# Tuning a minibinder against a bacterial transthyretin-like protein

The target is a bacterial transthyretin/hydroxyisourate hydrolase domain-containing protein.

Target sequence: MAKFSSHLLNGSDGTHASNVKVKIYQIQSSKLKKLFLNTKTDGNGRITQHFNLSKKDCKCDYEMICDIKRYFKKKKIVREIVIKFKMTDNKKSYHLPIIISPNSYTVWWSK

Starting binder: MPRLTLDESLRVAVRVIARAGAGEADPDEMEILRQLLKDAAESGREFSRDQQDLLDGARAILGQ

Computed backbone of the complex, before any changes:
Amino acid sequence: MAKFSSHLLNGSDGTHASNVKVKIYQIQSSKLKKLFLNTKTDGNGRITQHFNLSKKDCKCDYEMICDIKRYFKKKKIVREIVIKFKMTDNKKSYHLPIIISPNSYTVWWSK
Amino acid sequence: MPRLTLDESLRVAVRVIARAGAGEADPDEMEILRQLLKDAAESGREFSRDQQDLLDGARAILGQ
Repeated sequence: MAKFSSHLLNGSDGTHASNVKVKIYQIQSSKLKKLFLNTKTDGNGRITQHFNLSKKDCKCDYEMICDIKRYFKKKKIVREIVIKFKMTDNKKSYHLPIIISPNSYTVWWSK
Repeated sequence: MPRLTLDESLRVAVRVIARAGAGEADPDEMEILRQLLKDAAESGREFSRDQQDLLDGARAILGQ
């Protein structure tokens, strides 16, 4: 099975960004998305999900949506972070850590 | 400037990576990331998943 994981961190204080709502959609067409994951980051700022991806699933685009609109005390203009990615191999791990800060975010990914 | 230990560098790495990603890191902060990667490679230590995320982030910032 493919393994997807992420780790959200607070760039201001270095702590884990817990209780952040995260969704993953599979994009099936310009007008159709399928919900693959709807969760919150845990006490360590993490999410982990396993998927059994078909050959067709491995050709799809996916989007991860992190809802950060309530994470910082003051209202910020960036309310969601949306990252589009692929999972082209059902036997690989995909890891997408994100640091969120009040006025920026930084994302990097596994090789 | 006094050189941070490997553990001290790991403790500040989240904030330094965040500032570097925002284009706000000064040369001393960028040097912290370079030294972190060098010390980690030389240490022979096994790193936790959290620590490996930070090492990978430092590499991404530095284009390595």

All structures and outcomes here come from computation, not from experiment.

## Asp53Trp + Gly57Trp

Q: If Asp53Trp + Gly57Trp were the only difference from the starting binder, would binding remain the same?

A: No, it is predicted to fall sharply. On the binder's third helix, Asp53 forms a salt bridge with target Arg46, hydrogen bonds with target His7 and His95, and a backbone hydrogen bond with target Trp108, which Gly57 grazes. The variant has no reliable docked position, probably because the tryptophans disrupt this polar network and crowd the site.

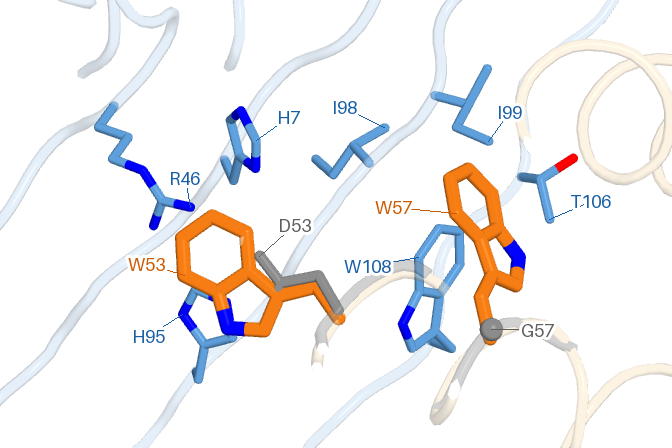
Asp53Trp + Gly57Trp overlaid on the earlier pose near target His7, Arg46, His95 and Trp108, with old side chains gray, new ones orange and target residues blue. Here and below, any dashes link polar atoms that lie close in one sampled model; only those that persist from model to model count as bonds in the text.

## Leu55Ile

Q: Could Leu55Ile cost the binder some of its grip?

A: No, the predicted grip stays about as before. Neither side chain at this third-helix position keeps contact with the target. The starting design is retained.

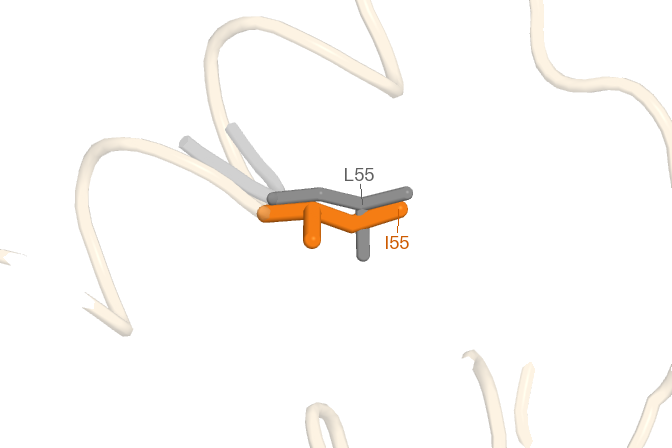
Leu55Ile, with no target residue near enough to draw.

## Asp26Ser + Lys38Arg

Q: Should Asp26Ser + Lys38Arg be considered a gain-of-binding variant?

A: Yes, it gains predicted binding. A binder loop loses a negative charge at position 26, while the second helix keeps a positive one at 38. Neither position steadily touches the target before or after, so contacts do not explain the gain. Both substitutions are carried forward.

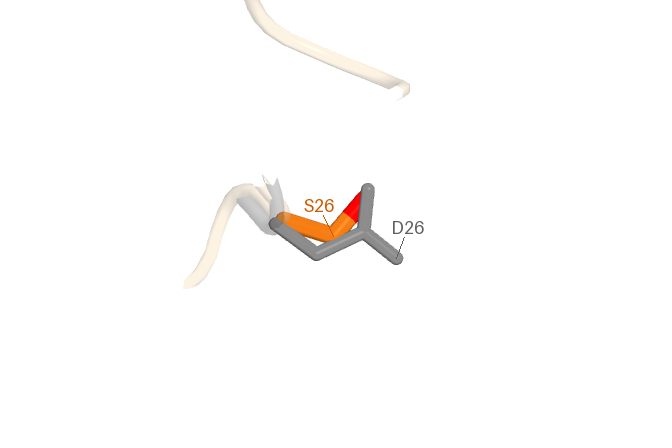
Asp26Ser, with no target residue within drawing range.

## Val14Trp + Gly57Trp

Q: Might you tell me whether Val14Trp + Gly57Trp makes this a weaker binder?

A: Yes, it is predicted to be far weaker than the best design so far. Val14, on the binder's first helix, nestles against target Leu9, Gly14 and Ile99. With large rings here and at position 57, no convincing complex emerges, suggesting too little room for one or both.

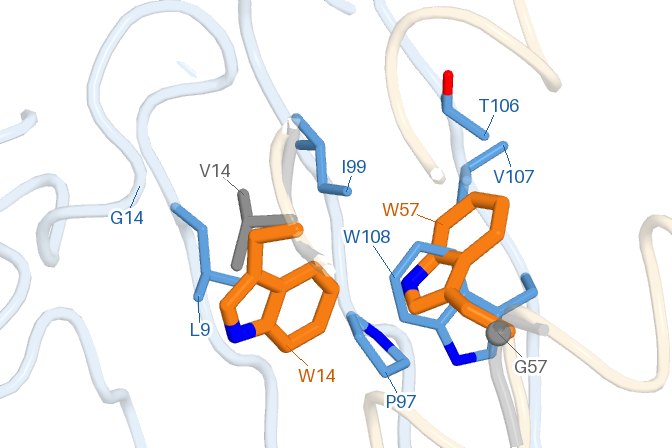
Val14Trp + Gly57Trp overlaid on the earlier pose near target Leu9, Gly14, Ile99 and Trp108.

## Glu24Gln

Q: If Glu24Gln were the only difference from the best design so far, would binding remain the same?

A: No, it is predicted to increase. This binder loop residue loses its negative charge but keeps its size. Neither form has a lasting target contact, so the cause is unclear. Gln24 is kept.

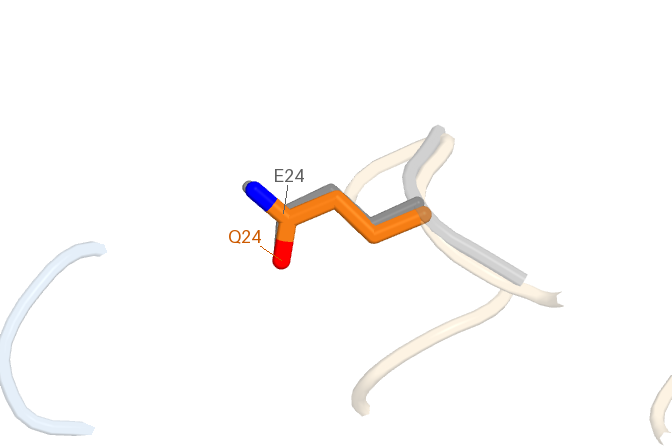
Glu24Gln, with no target residue close enough to show.

## Ile17Thr + Ala18Gly

Q: Could Ile17Thr + Ala18Gly cost the binder some grip?

A: Yes, the modelled grip loosens greatly. On the first helix, Ile17 rests against target Ile99 and Trp108, whereas threonine keeps only Ile99. Ala18 sits against target Gly11, whereas glycine merely brushes target Ile99, Ser104 and Thr106. Reduced nonpolar packing is a likely cause.

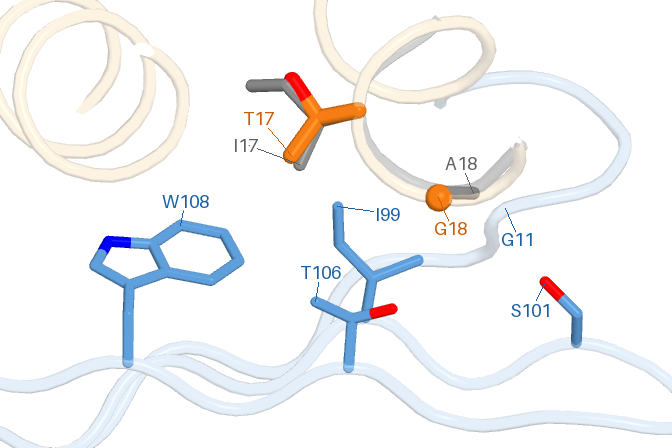
Ile17Thr + Ala18Gly beside target Gly11, Ile99 and Trp108.

## Leu55Ile on the updated design

Q: With Gln24, Ser26 and Arg38 now in the binder, does Leu55Ile count as a gain-of-binding variant?

A: No, it loses predicted binding and is set aside. Position 55 still makes no steady target contact, so the interface does not explain why a previously neutral substitution now hurts.

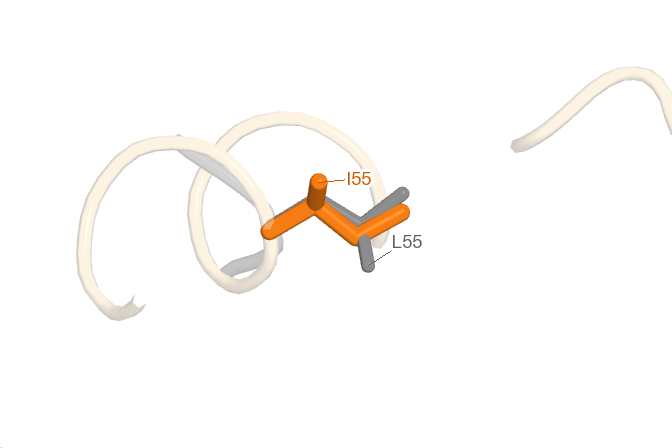
Leu55Ile, with no target residue near enough to appear.

## Val14Phe + Asp53Tyr

Q: Does Val14Phe + Asp53Tyr make this a weaker binder?

A: Yes, much weaker by prediction, with no dependable binding pose. Phenylalanine may overfill valine's place against target Leu9 and Ile99, and uncharged tyrosine cannot reproduce aspartate's salt bridge to target Arg46.

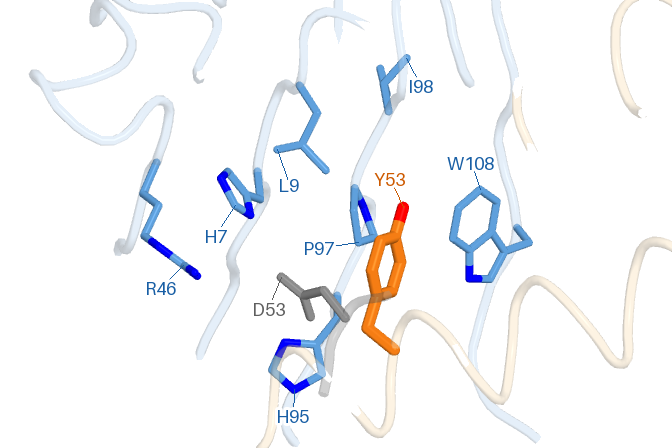
Asp53Tyr among target His7, Arg46, His95 and Trp108.

## Gly21Leu + Asp50Pro

Q: If only Gly21Leu + Asp50Pro were changed, would binding remain the same?

A: No, it is expected to drop steeply. Gly21 on the first helix skims target Thr106, while Asp50 on the third lies against target His7 and pairs with target Arg46. The variant cannot be placed with confidence. Proline removes the charge and may strain the helix, and leucine may not fit.

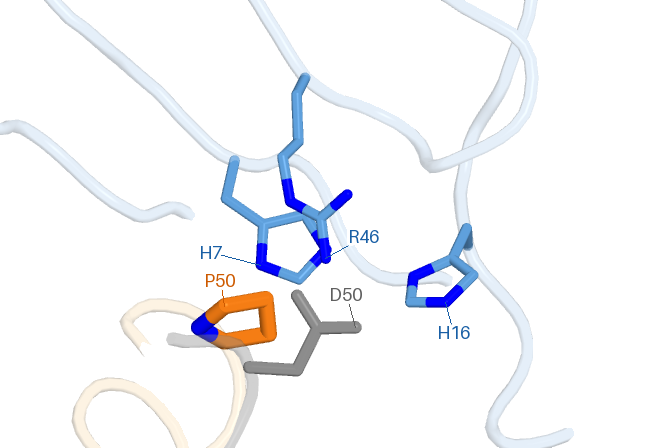
Asp50Pro near target His7, His16 and Arg46.

## Val14Ser + Asp53Pro

Q: Could Val14Ser + Asp53Pro loosen the binder's grip?

A: Yes, the predicted grip loosens drastically, and no trustworthy pose remains. Small, polar serine probably suits target Leu9 and Ile99 poorly. Proline lacks the carboxylate that engages target His7, Arg46 and His95, and may kink the third helix.

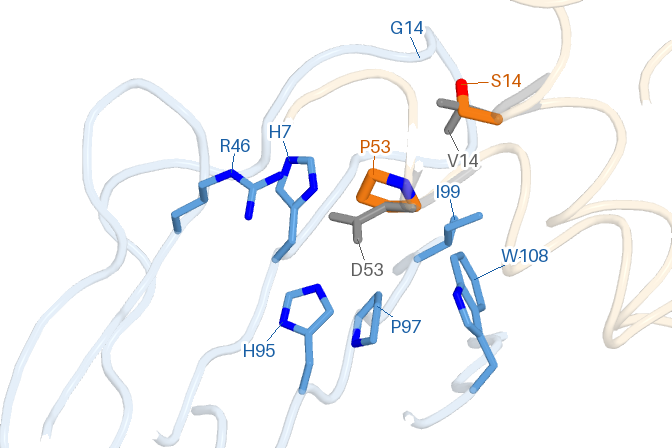
Val14Ser + Asp53Pro overlaid on the earlier pose near target His7, Arg46, His95 and Ile99.

## Val14Tyr + Arg49Tyr

Q: Should Val14Tyr + Arg49Tyr be considered a gain-of-binding variant?

A: No, it loses much of its predicted binding. Binder Tyr14 meets target Gly11, Asp13 and Gly14, leaving Leu9 and Ile99. On the third helix, Tyr49 only grazes target Arg46, which Arg49 lay against. Binder Arg15 and Ala18 also lose their packing against the target's Gly11–Asp13 loop. A new hydrogen bond from binder Asp50 to target His16 apparently cannot compensate.

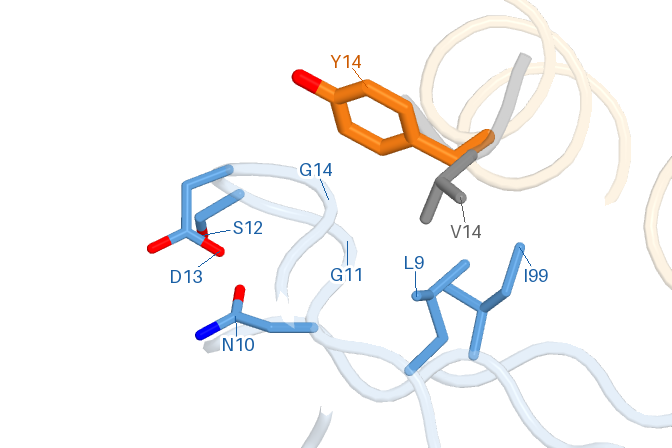
Val14Tyr beside target Leu9, Gly11, Asp13, Gly14 and Ile99.

## Asp50Glu + Asp53Glu

Q: Can you tell me whether Asp50Glu + Asp53Glu weakens the binder?

A: Yes, it is computed to be far weaker. Both glutamates keep salt bridges to target Arg46, Glu53 keeps the hydrogen bonds, and binder Asp56 gains one to target Ser110. However, position 50 shifts its packing from target His7 to Arg46, and position 53 from target His95 to His7 and Pro97. These shifts hardly explain so large a loss, though the longer side chains may fit awkwardly.

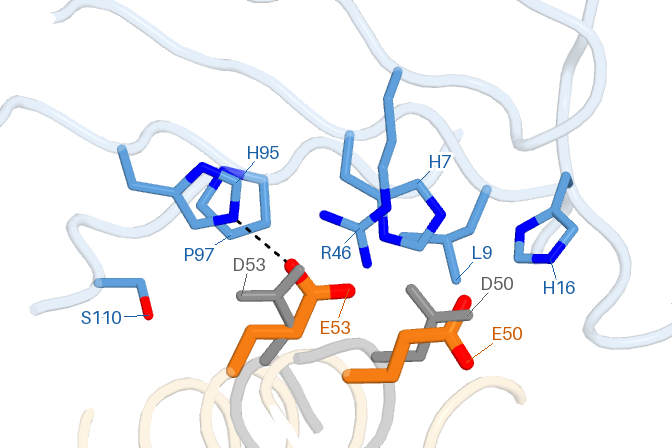
Asp50Glu + Asp53Glu with target His7, Arg46, His95, Pro97 and Ser110.

## Gly21His + Gly57Phe

Q: With Gly21His + Gly57Phe as the only difference, would binding stay the same?

A: No, predicted binding falls a long way, and the binder's placement becomes uncertain. The glycines lightly touch target Thr106 and Trp108, respectively, perhaps across gaps too narrow for rings.

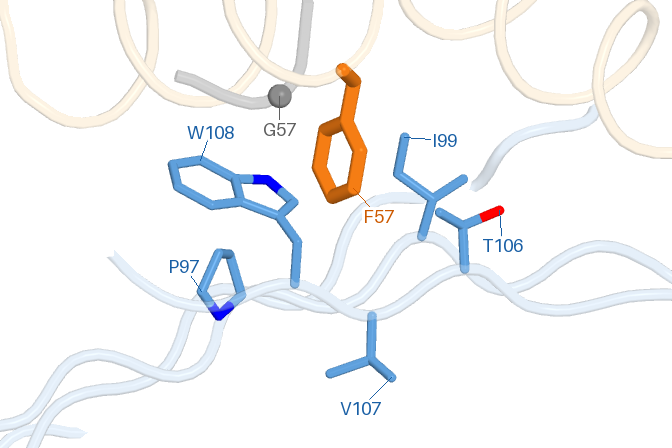
Gly57Phe near target Pro97, Ile99, Thr106 and Trp108.

## Ile17Trp + Ala18Phe

Q: Could Ile17Trp + Ala18Phe cost the binder some of its hold?

A: Yes, the predicted hold weakens severely, leaving no credible pose. Ile17 and Ala18 already reach target Ile99, Trp108 and Gly11, so bulky aromatics probably push the first helix away.

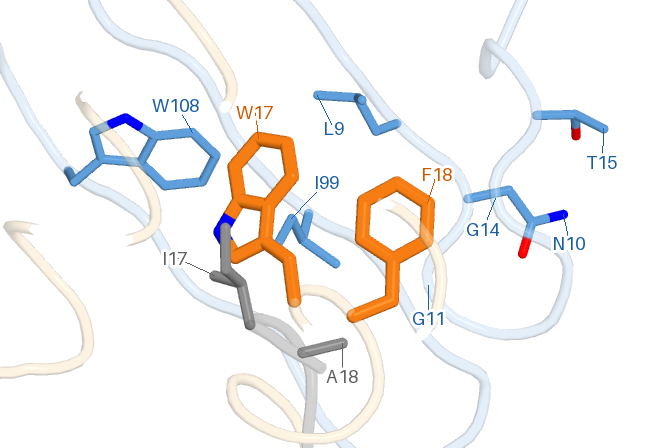
Ile17Trp + Ala18Phe beside target Leu9, Gly11, Ile99 and Trp108.

## Arg49Pro + Leu55Ile

Q: Is Arg49Pro + Leu55Ile a gain-of-binding variant?

A: Yes, it gains predicted binding, and both substitutions are kept. Binder Arg49 holds a positive charge beside target Arg46. Proline removes that likely repulsion and makes a backbone hydrogen bond with Arg46, from near the helix's start, where proline is often tolerated. Ile55 still has no steady target contact and hurts this same design on its own, so Pro49 probably supplies the gain.

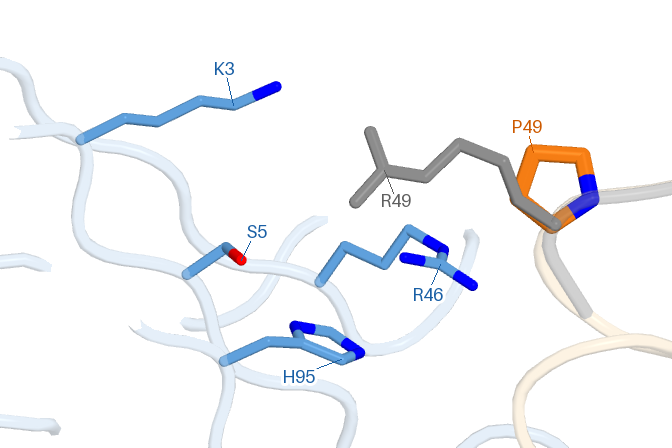
Arg49Pro near target Lys3, Ser5, Arg46 and His95.

## Asp53Glu + Gly57Ala

Q: Would you say Asp53Glu + Gly57Ala makes a weaker binder?

A: Yes, a far weaker one in the model. Glu53 keeps the hydrogen bonds, and both new side chains lie against target Trp108, but position 53 loses its salt bridge to target Arg46. Binder Ile17, Pro49 and Asp50 also lose their respective contacts with target Trp108, Arg46 and His7, suggesting that the added bulk shifts the fit.

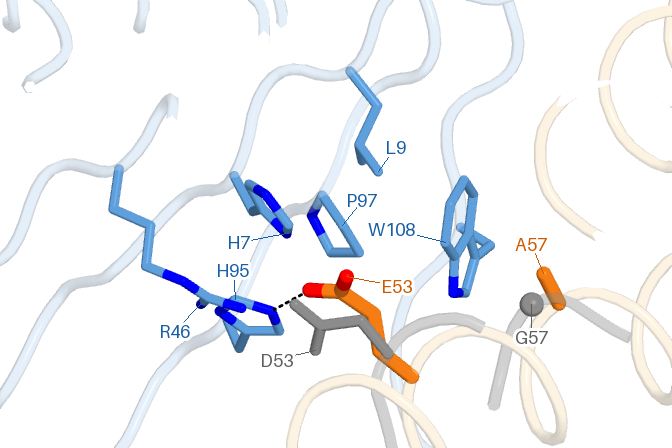
Asp53Glu + Gly57Ala among target His7, Arg46, His95 and Trp108.

## Ala18Gly + Ala22Gly

Q: If Ala18Gly + Ala22Gly were the only change, would binding hold steady?

A: No, it is predicted to decrease greatly. Binder position 18 again trades its packing against target Gly11 for glancing contacts, while position 22 just brushes target Ser104 either way. Binder Pro49 loses its hydrogen bond to target Arg46. The flexible glycines may also destabilize the first helix.

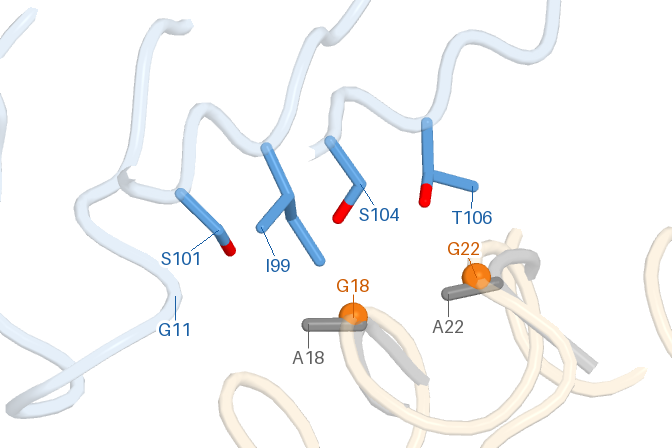
Ala18Gly + Ala22Gly near target Gly11, Ile99, Ser104 and Thr106.

## The resulting design

The best design overall carries Glu24Gln + Asp26Ser + Lys38Arg + Arg49Pro + Leu55Ile. It has a confidently modelled interface and is predicted to bind far better than the starting binder.

Final binder: MPRLTLDESLRVAVRVIARAGAGQASPDEMEILRQLLRDAAESGREFSPDQQDLIDGARAILGQ

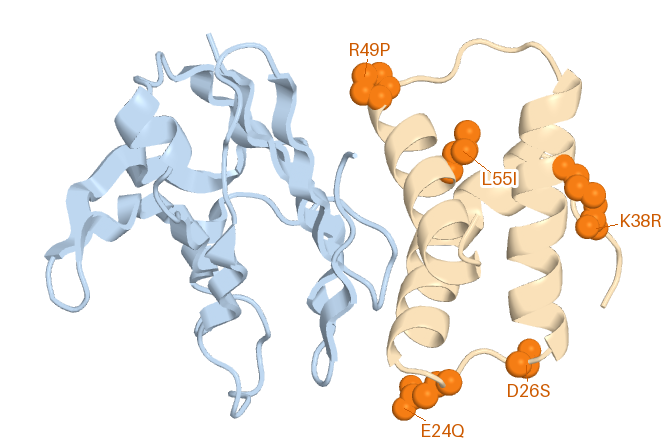
The final complex, with the target pale blue, the binder pale orange and side chains that differ from the start as orange spheres.

## What this target wants

On the binder's first helix, the predictions favor modest nonpolar side chains: Val14 against target Leu9 and Ile99, Ile17 against target Ile99 and Trp108, and Ala18 against target Gly11. Alongside them, binder Arg15 covers target Ser12 and Asp13.

On the third helix, they favor short acidic residues, Asp50 and Asp53, facing the target's His7, Arg46 and His95 cluster, with binder Ala60 against target Trp108. Proline appears preferable to a positive charge at binder position 49. Designs with neutral loop residues at 24 and 26 also fare better, for reasons the contacts do not reveal.

The predictions argue against aromatics at binder positions 14, 17 and 18, smaller residues at those same positions, replacing either interface aspartate even with glutamate, and enlarging Gly21 or Gly57. These cautions all come from paired substitutions, so each position's share remains uncertain.